Client: My target is a DUF222 domain-containing protein from Pseudoclavibacter: MSPDIVAARDALHIARLMRAEYLLGVNDAVLTIDDVIRSSRQPARSPLRRIQLRQLLMAQTGTGPKGADLTIERMFDLLELRRPPKRPTIAWLLDERAGGVRLRAFLDARTTSSEPPWPQWPYETTRGKSQ

The starting design is an 80-residue minibinder: SFEDILRELEEYKRELLAKIENPEDRAQFEYGFEDFREKLERARSRGIPEDMIREILERQMGKFQRAYEEMERARRRAAQ

Folding the sequences together gives this model.
Amino acid sequence: MSPDIVAARDALHIARLMRAEYLLGVNDAVLTIDDVIRSSRQPARSPLRRIQLRQLLMAQTGTGPKGADLTIERMFDLLELRRPPKRPTIAWLLDERAGGVRLRAFLDARTTSSEPPWPQWPYETTRGKSQ
Amino acid sequence: SFEDILRELEEYKRELLAKIENPEDRAQFEYGFEDFREKLERARSRGIPEDMIREILERQMGKFQRAYEEMERARRRAAQ
């Protein structure tokens, strides 16, 4: 196997590992999906741009396939897309040619719910009107 | 450094817990701090950049403060 093929294979493994580690961070609730989107803008973190929006949404505890699909469908409705992409990625979301409208629609399509500050929190949580 | 981040977390933890007299409430917050520390250590081991970890710490300290205020409100309502 040539050195060029070995280097390309290693780069693919590193990219896959980065995506997996960030998605695990979302699943652990240490990262938000917004953290991942923001990080993907950095050149060193460009492999994150290949993450599908469905994967990103499903990484959140409590969001299953149905919830992720409904969010994406709502985003497409807000954008009035007649032929939406089948597997939108963060790269598609951040495409400069769209002028930021895709990111805005994604933010608006997300259902925000009250989340406890840590597991098993017993007190009533007031949803985040004050940041 | 990551050790500075952990030191800042421990200092904040100590300060907040000192305000909590009820032992069951204090135990709740101790669990919350331990849960977060474990998540922070996992984030570091996953290669999350230190400046991002500092943002995560700042955000979580805000969550601890709001949780304390929610606990105080809940205790006041129960006392009425």

How does it sit?

Consultant: The structures and every effect described here are computed, not measured. The binder's second and third helices span two target patches. Binder A43, M52 and I56 cover the patch around target Y22, V30 and L31, bordered by salt bridges. Binder F29, Y31, F64 and A67 gather around target W118, in a loop rich in proline and tryptophan.

Client: Will M52→L with R59→F let the binder engage the target more strongly?

Consultant: Yes, more strongly, by prediction. Both are in helix 3. L52 keeps methionine's contact with target Y22, trading L31 and D35 for E21. R59 pairs with target D35 but lies near the like-charged R38, whereas F59 rests against both and L31. Relief of that repulsion may help, although binder R42 and E55 also lose salt bridges. This variant becomes the parent sequence, the base for further edits.

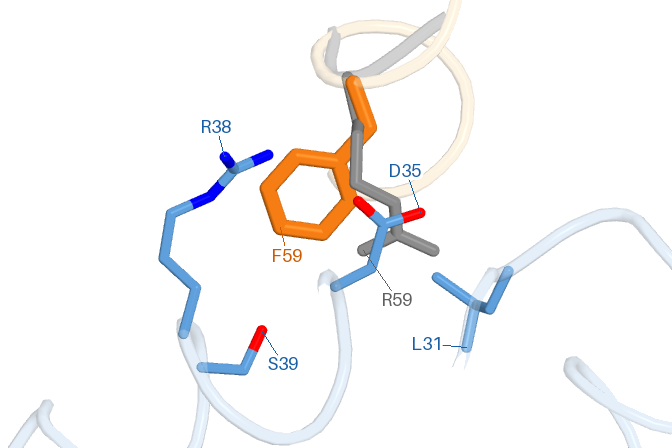
R59→F beside target L31, D35 and R38, with the old binder laid onto the new pose; old side chain gray, new orange, target blue. Dashes in these pictures mark polar contacts in a single prediction; the discussion ignores those that don't recur across predictions.

Client: Is F29→I with Y31→I expected to enhance or reduce affinity?

Consultant: It is expected to reduce it greatly. These helix 2 rings lie against target W118, P119 and W121, and with isoleucines the binder has no reliable placement. Shorter, branched side chains probably cannot replace broad aromatic faces. The parent sequence stays.

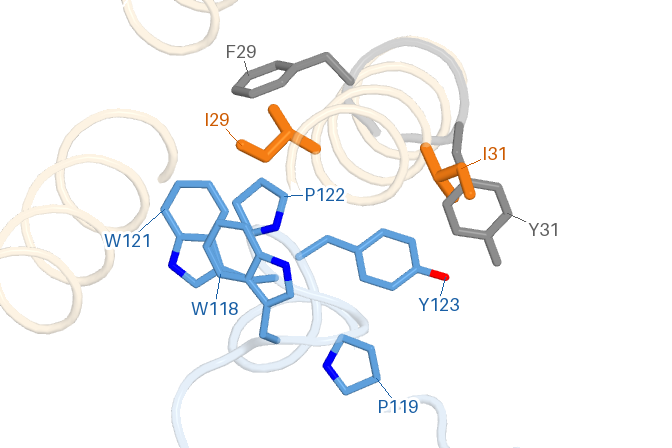
F29→I and Y31→I beside target W118, P119 and W121.

Client: Does N22→F with I56→A weaken the binder's hold?

Consultant: No, the predicted hold becomes firmer. Loop position 22 makes no lasting target contact either way. In helix 3, A56 meets target V30 and L31 just as isoleucine does, and binder L52 now reaches L31. A smaller residue may let the helix settle better, though the edits' shares are unknown. Both are kept.

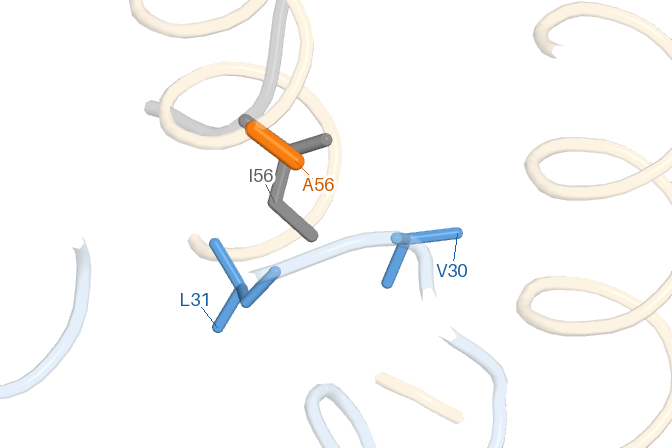
I56→A beside target V30 and L31.

Client: Will K39→R with A79→F make engagement stronger?

Consultant: No, it is predicted to be weaker. In helix 2, R39 keeps lysine's contact with target A29 and adds a hydrogen bond to its backbone. Position 79, near the binder's end, has no stable contact before or after. The contacts don't explain the decline, and neither edit is kept.

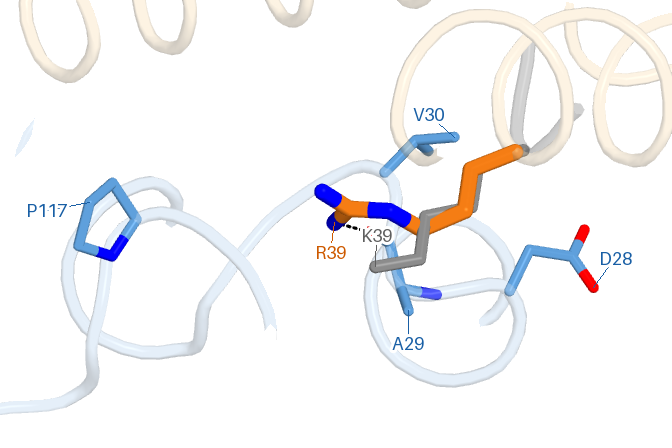
K39→R beside target D28, A29 and V30.

Client: Is D25→T with A56→I likely to enhance or reduce affinity?

Consultant: A large reduction is expected. In helix 2, T25 loses aspartate's hydrogen bond to target Y123. The restored I56 still meets target V30 and L31, but binder L52 leaves L31, and contacts with the tryptophan loop rearrange. Either the missing bond or the added bulk could be responsible. Both edits are dropped.

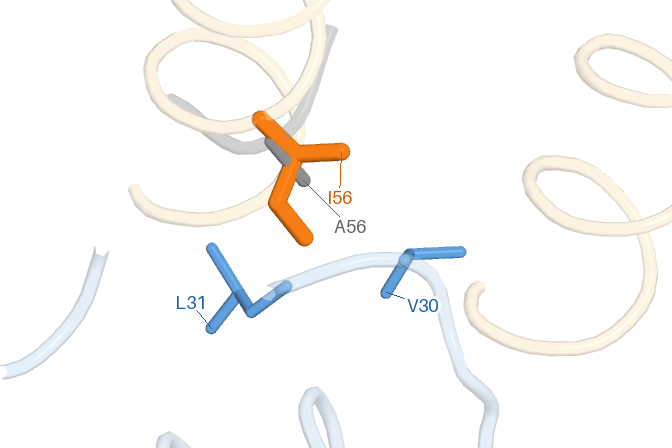
A56→I beside target V30 and L31.

Client: Does G32→V with R42→Y reduce how well the binder holds on?

Consultant: Yes, the modelled hold is sharply reduced. In the parent sequence, these helix 2 residues only graze the target, G32 at W118 and R42 at D28. The variant's position is too uncertain to read contacts from. Valine may crowd the tryptophan, or tyrosine may suit the acidic neighbour poorly. Neither carries forward.

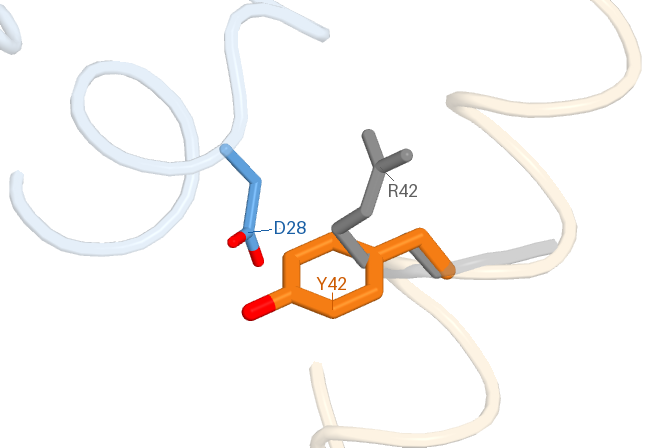
R42→Y near target D28, with the variant laid onto the earlier design's pose.

Client: Will F59→A with Q60→R let it engage more strongly?

Consultant: No, much less strongly, as computed. A59 gives up the ring's contacts with target L31, D35 and R38. Next door, R60 preserves glutamine's hydrogen bond to the backbone of target P117. That points toward the lost ring, without clearing the arginine. The parent sequence is unchanged.

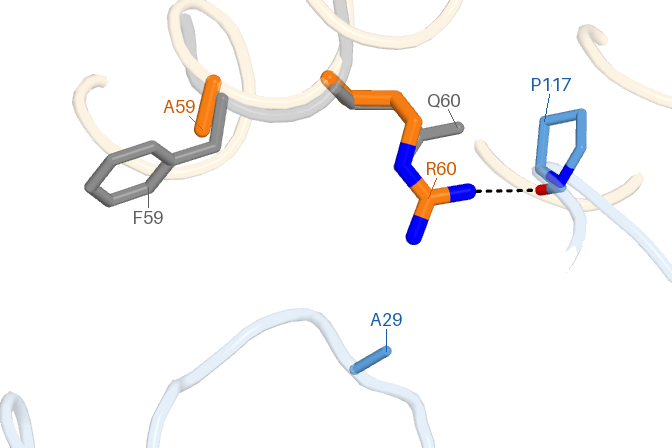
F59→A and Q60→R with target A29 and P117, the old binder laid onto the new pose.

Client: Should I expect Q28→F with F29→G to raise or lower affinity?

Consultant: Expect it to be lower. Binder position 28 only skims the tryptophan loop with either side chain. G29 merely brushes target W121 and P122, where F29 lies against W118 and W121. The binder shifts, and its Y31 and F64 also lose W118, suggesting that these rings work as a cluster. Neither edit stays.

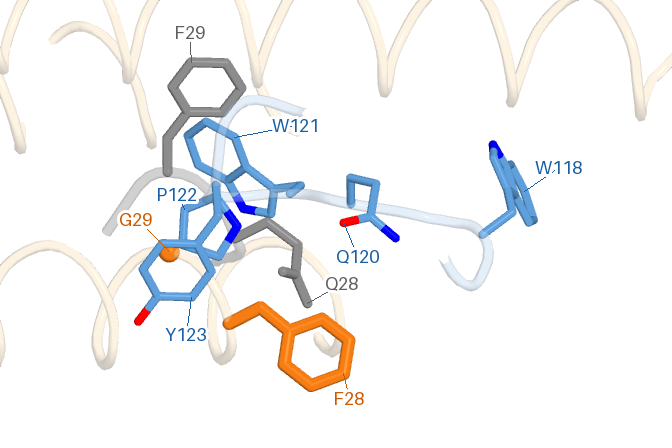
Q28→F and F29→G beside target W118, W121 and P122.

Client: Does K63→R with Y68→N loosen the hold?

Consultant: No, it is predicted to become firmer. In helix 3, R63 forms a salt bridge with target D35, as lysine does, while position 68 has no persistent target contact in either form. Arginine offers more hydrogen-bonding options, but the contacts leave the gain unexplained. Both edits join the parent sequence.

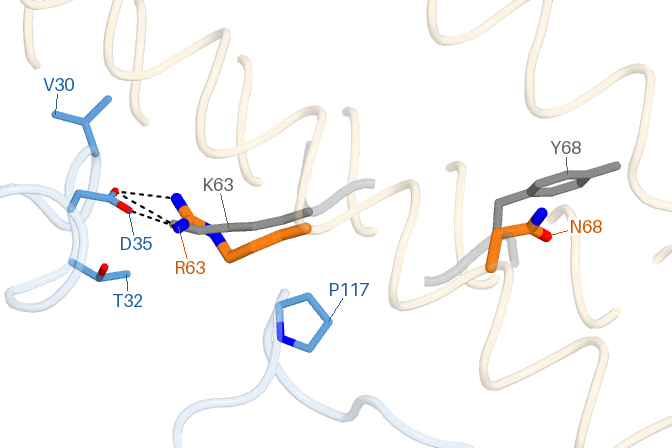
K63→R and Y68→N with target T32, D35 and P117.

Client: Will Q28→Y with A67→I strengthen engagement?

Consultant: No, predicted engagement is far weaker. In the current parent sequence, Q28 has a backbone hydrogen bond with target W118 and touches Y123, while A67 nestles against W118 and W121. No dependable arrangement emerges for the variant, perhaps because one or both larger residues crowd that loop. Both are set aside.

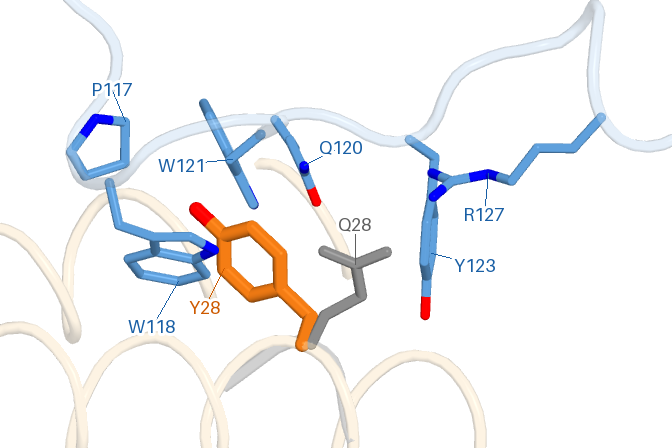
Q28→Y near target W118 and Y123, with the variant laid onto the earlier design's pose.

Client: Is R63→K with R75→E expected to be affinity-enhancing or affinity-reducing?

Consultant: It is expected to be strongly reducing. K63 retains the salt bridge to target D35, and E75, late in helix 3, gains one to target R127 where arginine has no regular partner. These contacts don't account for the loss. It fits a preference for arginine at 63, but E75 may also contribute. Neither is adopted.

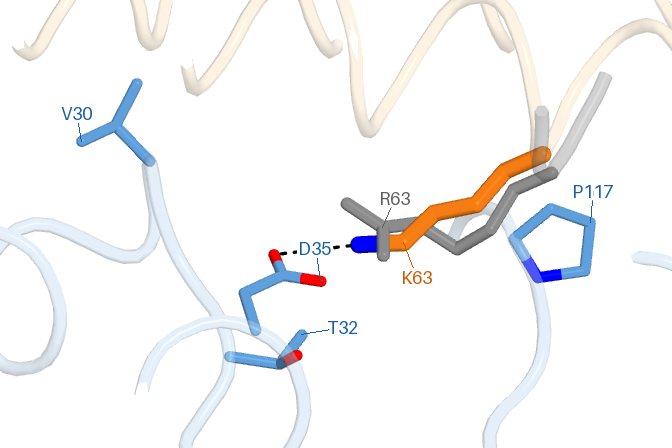
R63→K beside target T32, D35 and P117.

Client: Does R42→S with F64→R reduce the hold?

Consultant: Yes, the computed hold is greatly reduced. In the parent sequence, R42 hydrogen-bonds to the backbone of target D28, and F64 leans on target W118. The variant cannot be placed with confidence. Serine may be too short, and arginine puts charge into an aromatic cluster, so either could hurt. The parent sequence stands.

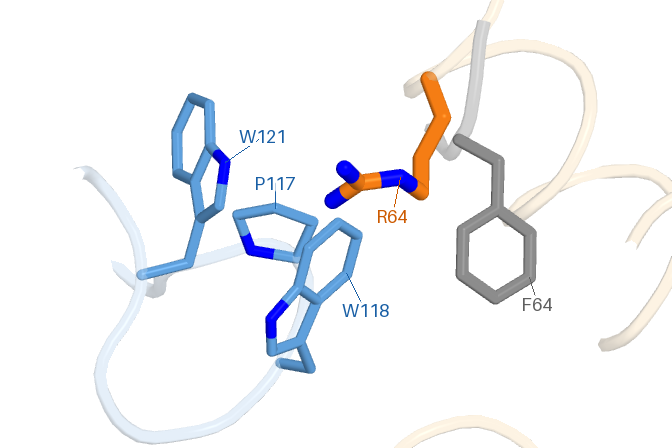
F64→R near target P117, W118 and W121, with the variant laid onto the earlier design's pose.

Client: Will A43→L with F59→Y let the binder engage more strongly?

Consultant: No, far less strongly, by prediction. Binder A43 sits against target V30, and F59 against target D35 and R38, but the variant finds no convincing fit. Leucine may overfill the space beside V30, or tyrosine's hydroxyl may be hard to accommodate. Both are discarded.

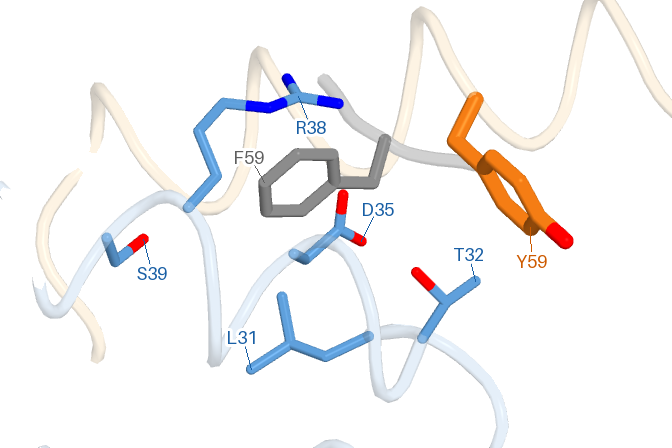
F59→Y beside target L31, D35 and R38.

Client: Is F36→Y with I53→L expected to enhance or reduce affinity?

Consultant: It is expected to enhance it. In helix 2, Y36 keeps the ring against target V30 and adds a hydrogen bond to its backbone. In helix 3, L53 just grazes V30, where isoleucine has no lasting contact. Binder R63 and F64 gain contacts with target E115 and P117 respectively, though binder A67 leaves W118. The new bond is a plausible cause, but is not isolated. Both edits are kept.

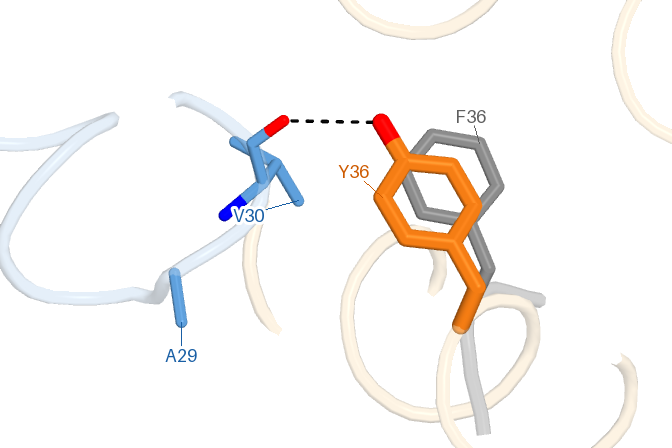
F36→Y beside target A29 and V30.

Client: Does F29→N with L52→W weaken the hold?

Consultant: Yes, the predicted hold is much weaker. In the parent sequence, F29 touches target W118, and L52 fits among target E21, Y22 and L31. The variant has no trustworthy bound position. Asparagine removes an aromatic face, and tryptophan may be too large for leucine's place. Neither is retained.

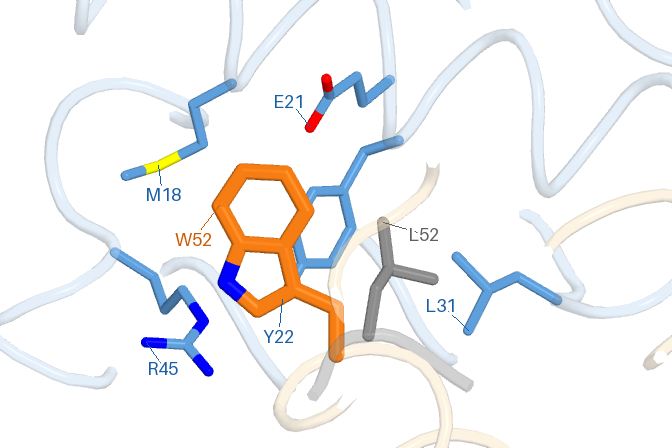
L52→W beside target E21, Y22 and L31.

Client: Will P49→M with R63→Q make engagement stronger?

Consultant: No, it is modelled as far weaker. In the loop before helix 3, M49 keeps proline's contact with target E21 and adds a backbone hydrogen bond. Q63 still touches target P117 but loses the salt bridges to D35 and E115, and binder Q60 and F64 let go of P117. Lost charge is a likely cause, though proline's rigidity may matter too. Both edits are dropped.

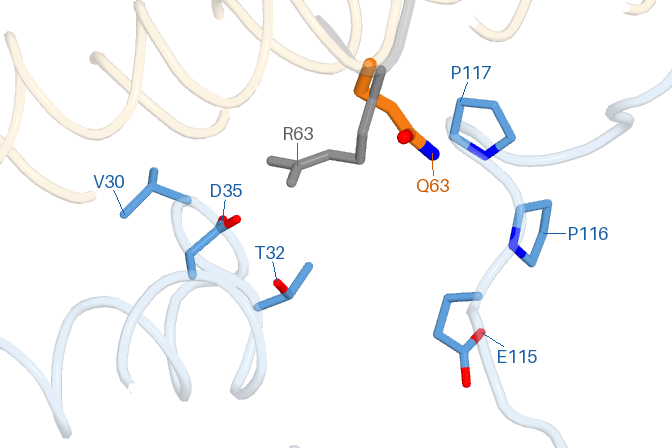
R63→Q beside target D35, E115 and P117.

Client: Which design comes out best overall?

Consultant: The one carrying N22→F, F36→Y, M52→L, I53→L, I56→A, R59→F, K63→R and Y68→N. It is predicted to bind far better than the start, with a confidently modelled interface. Its sequence is: SFEDILRELEEYKRELLAKIEFPEDRAQFEYGFEDYREKLERARSRGIPEDLLREALEFQMGRFQRANEEMERARRRAAQ

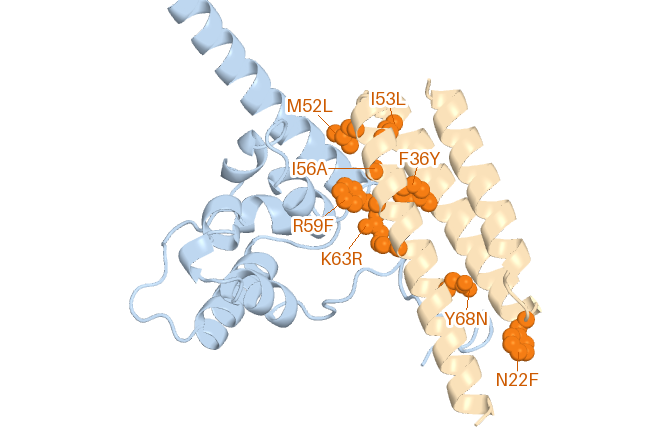
The final complex, target pale blue and binder pale orange, with side chains that differ from the start as orange spheres.

Client: What does this target want from a binder?

Consultant: Since the edits come in pairs, individual preferences are inferences. At the target's W118 loop, the predictions favor aromatic binder residues at 29, 31 and 64, with a small A67 nearby. Around target V30 and L31, they favor compact A43 and A56, a medium-sized L52, and Y36 to bond with the backbone. Beside target D35 and R38, they favor the uncharged ring of F59, with a positive R63 bridging target D35 and E115.

They disfavor variants that strip those rings, enlarge the snug positions or remove the charge at 63. An added hydrogen bond or salt bridge does not by itself assure better predicted binding.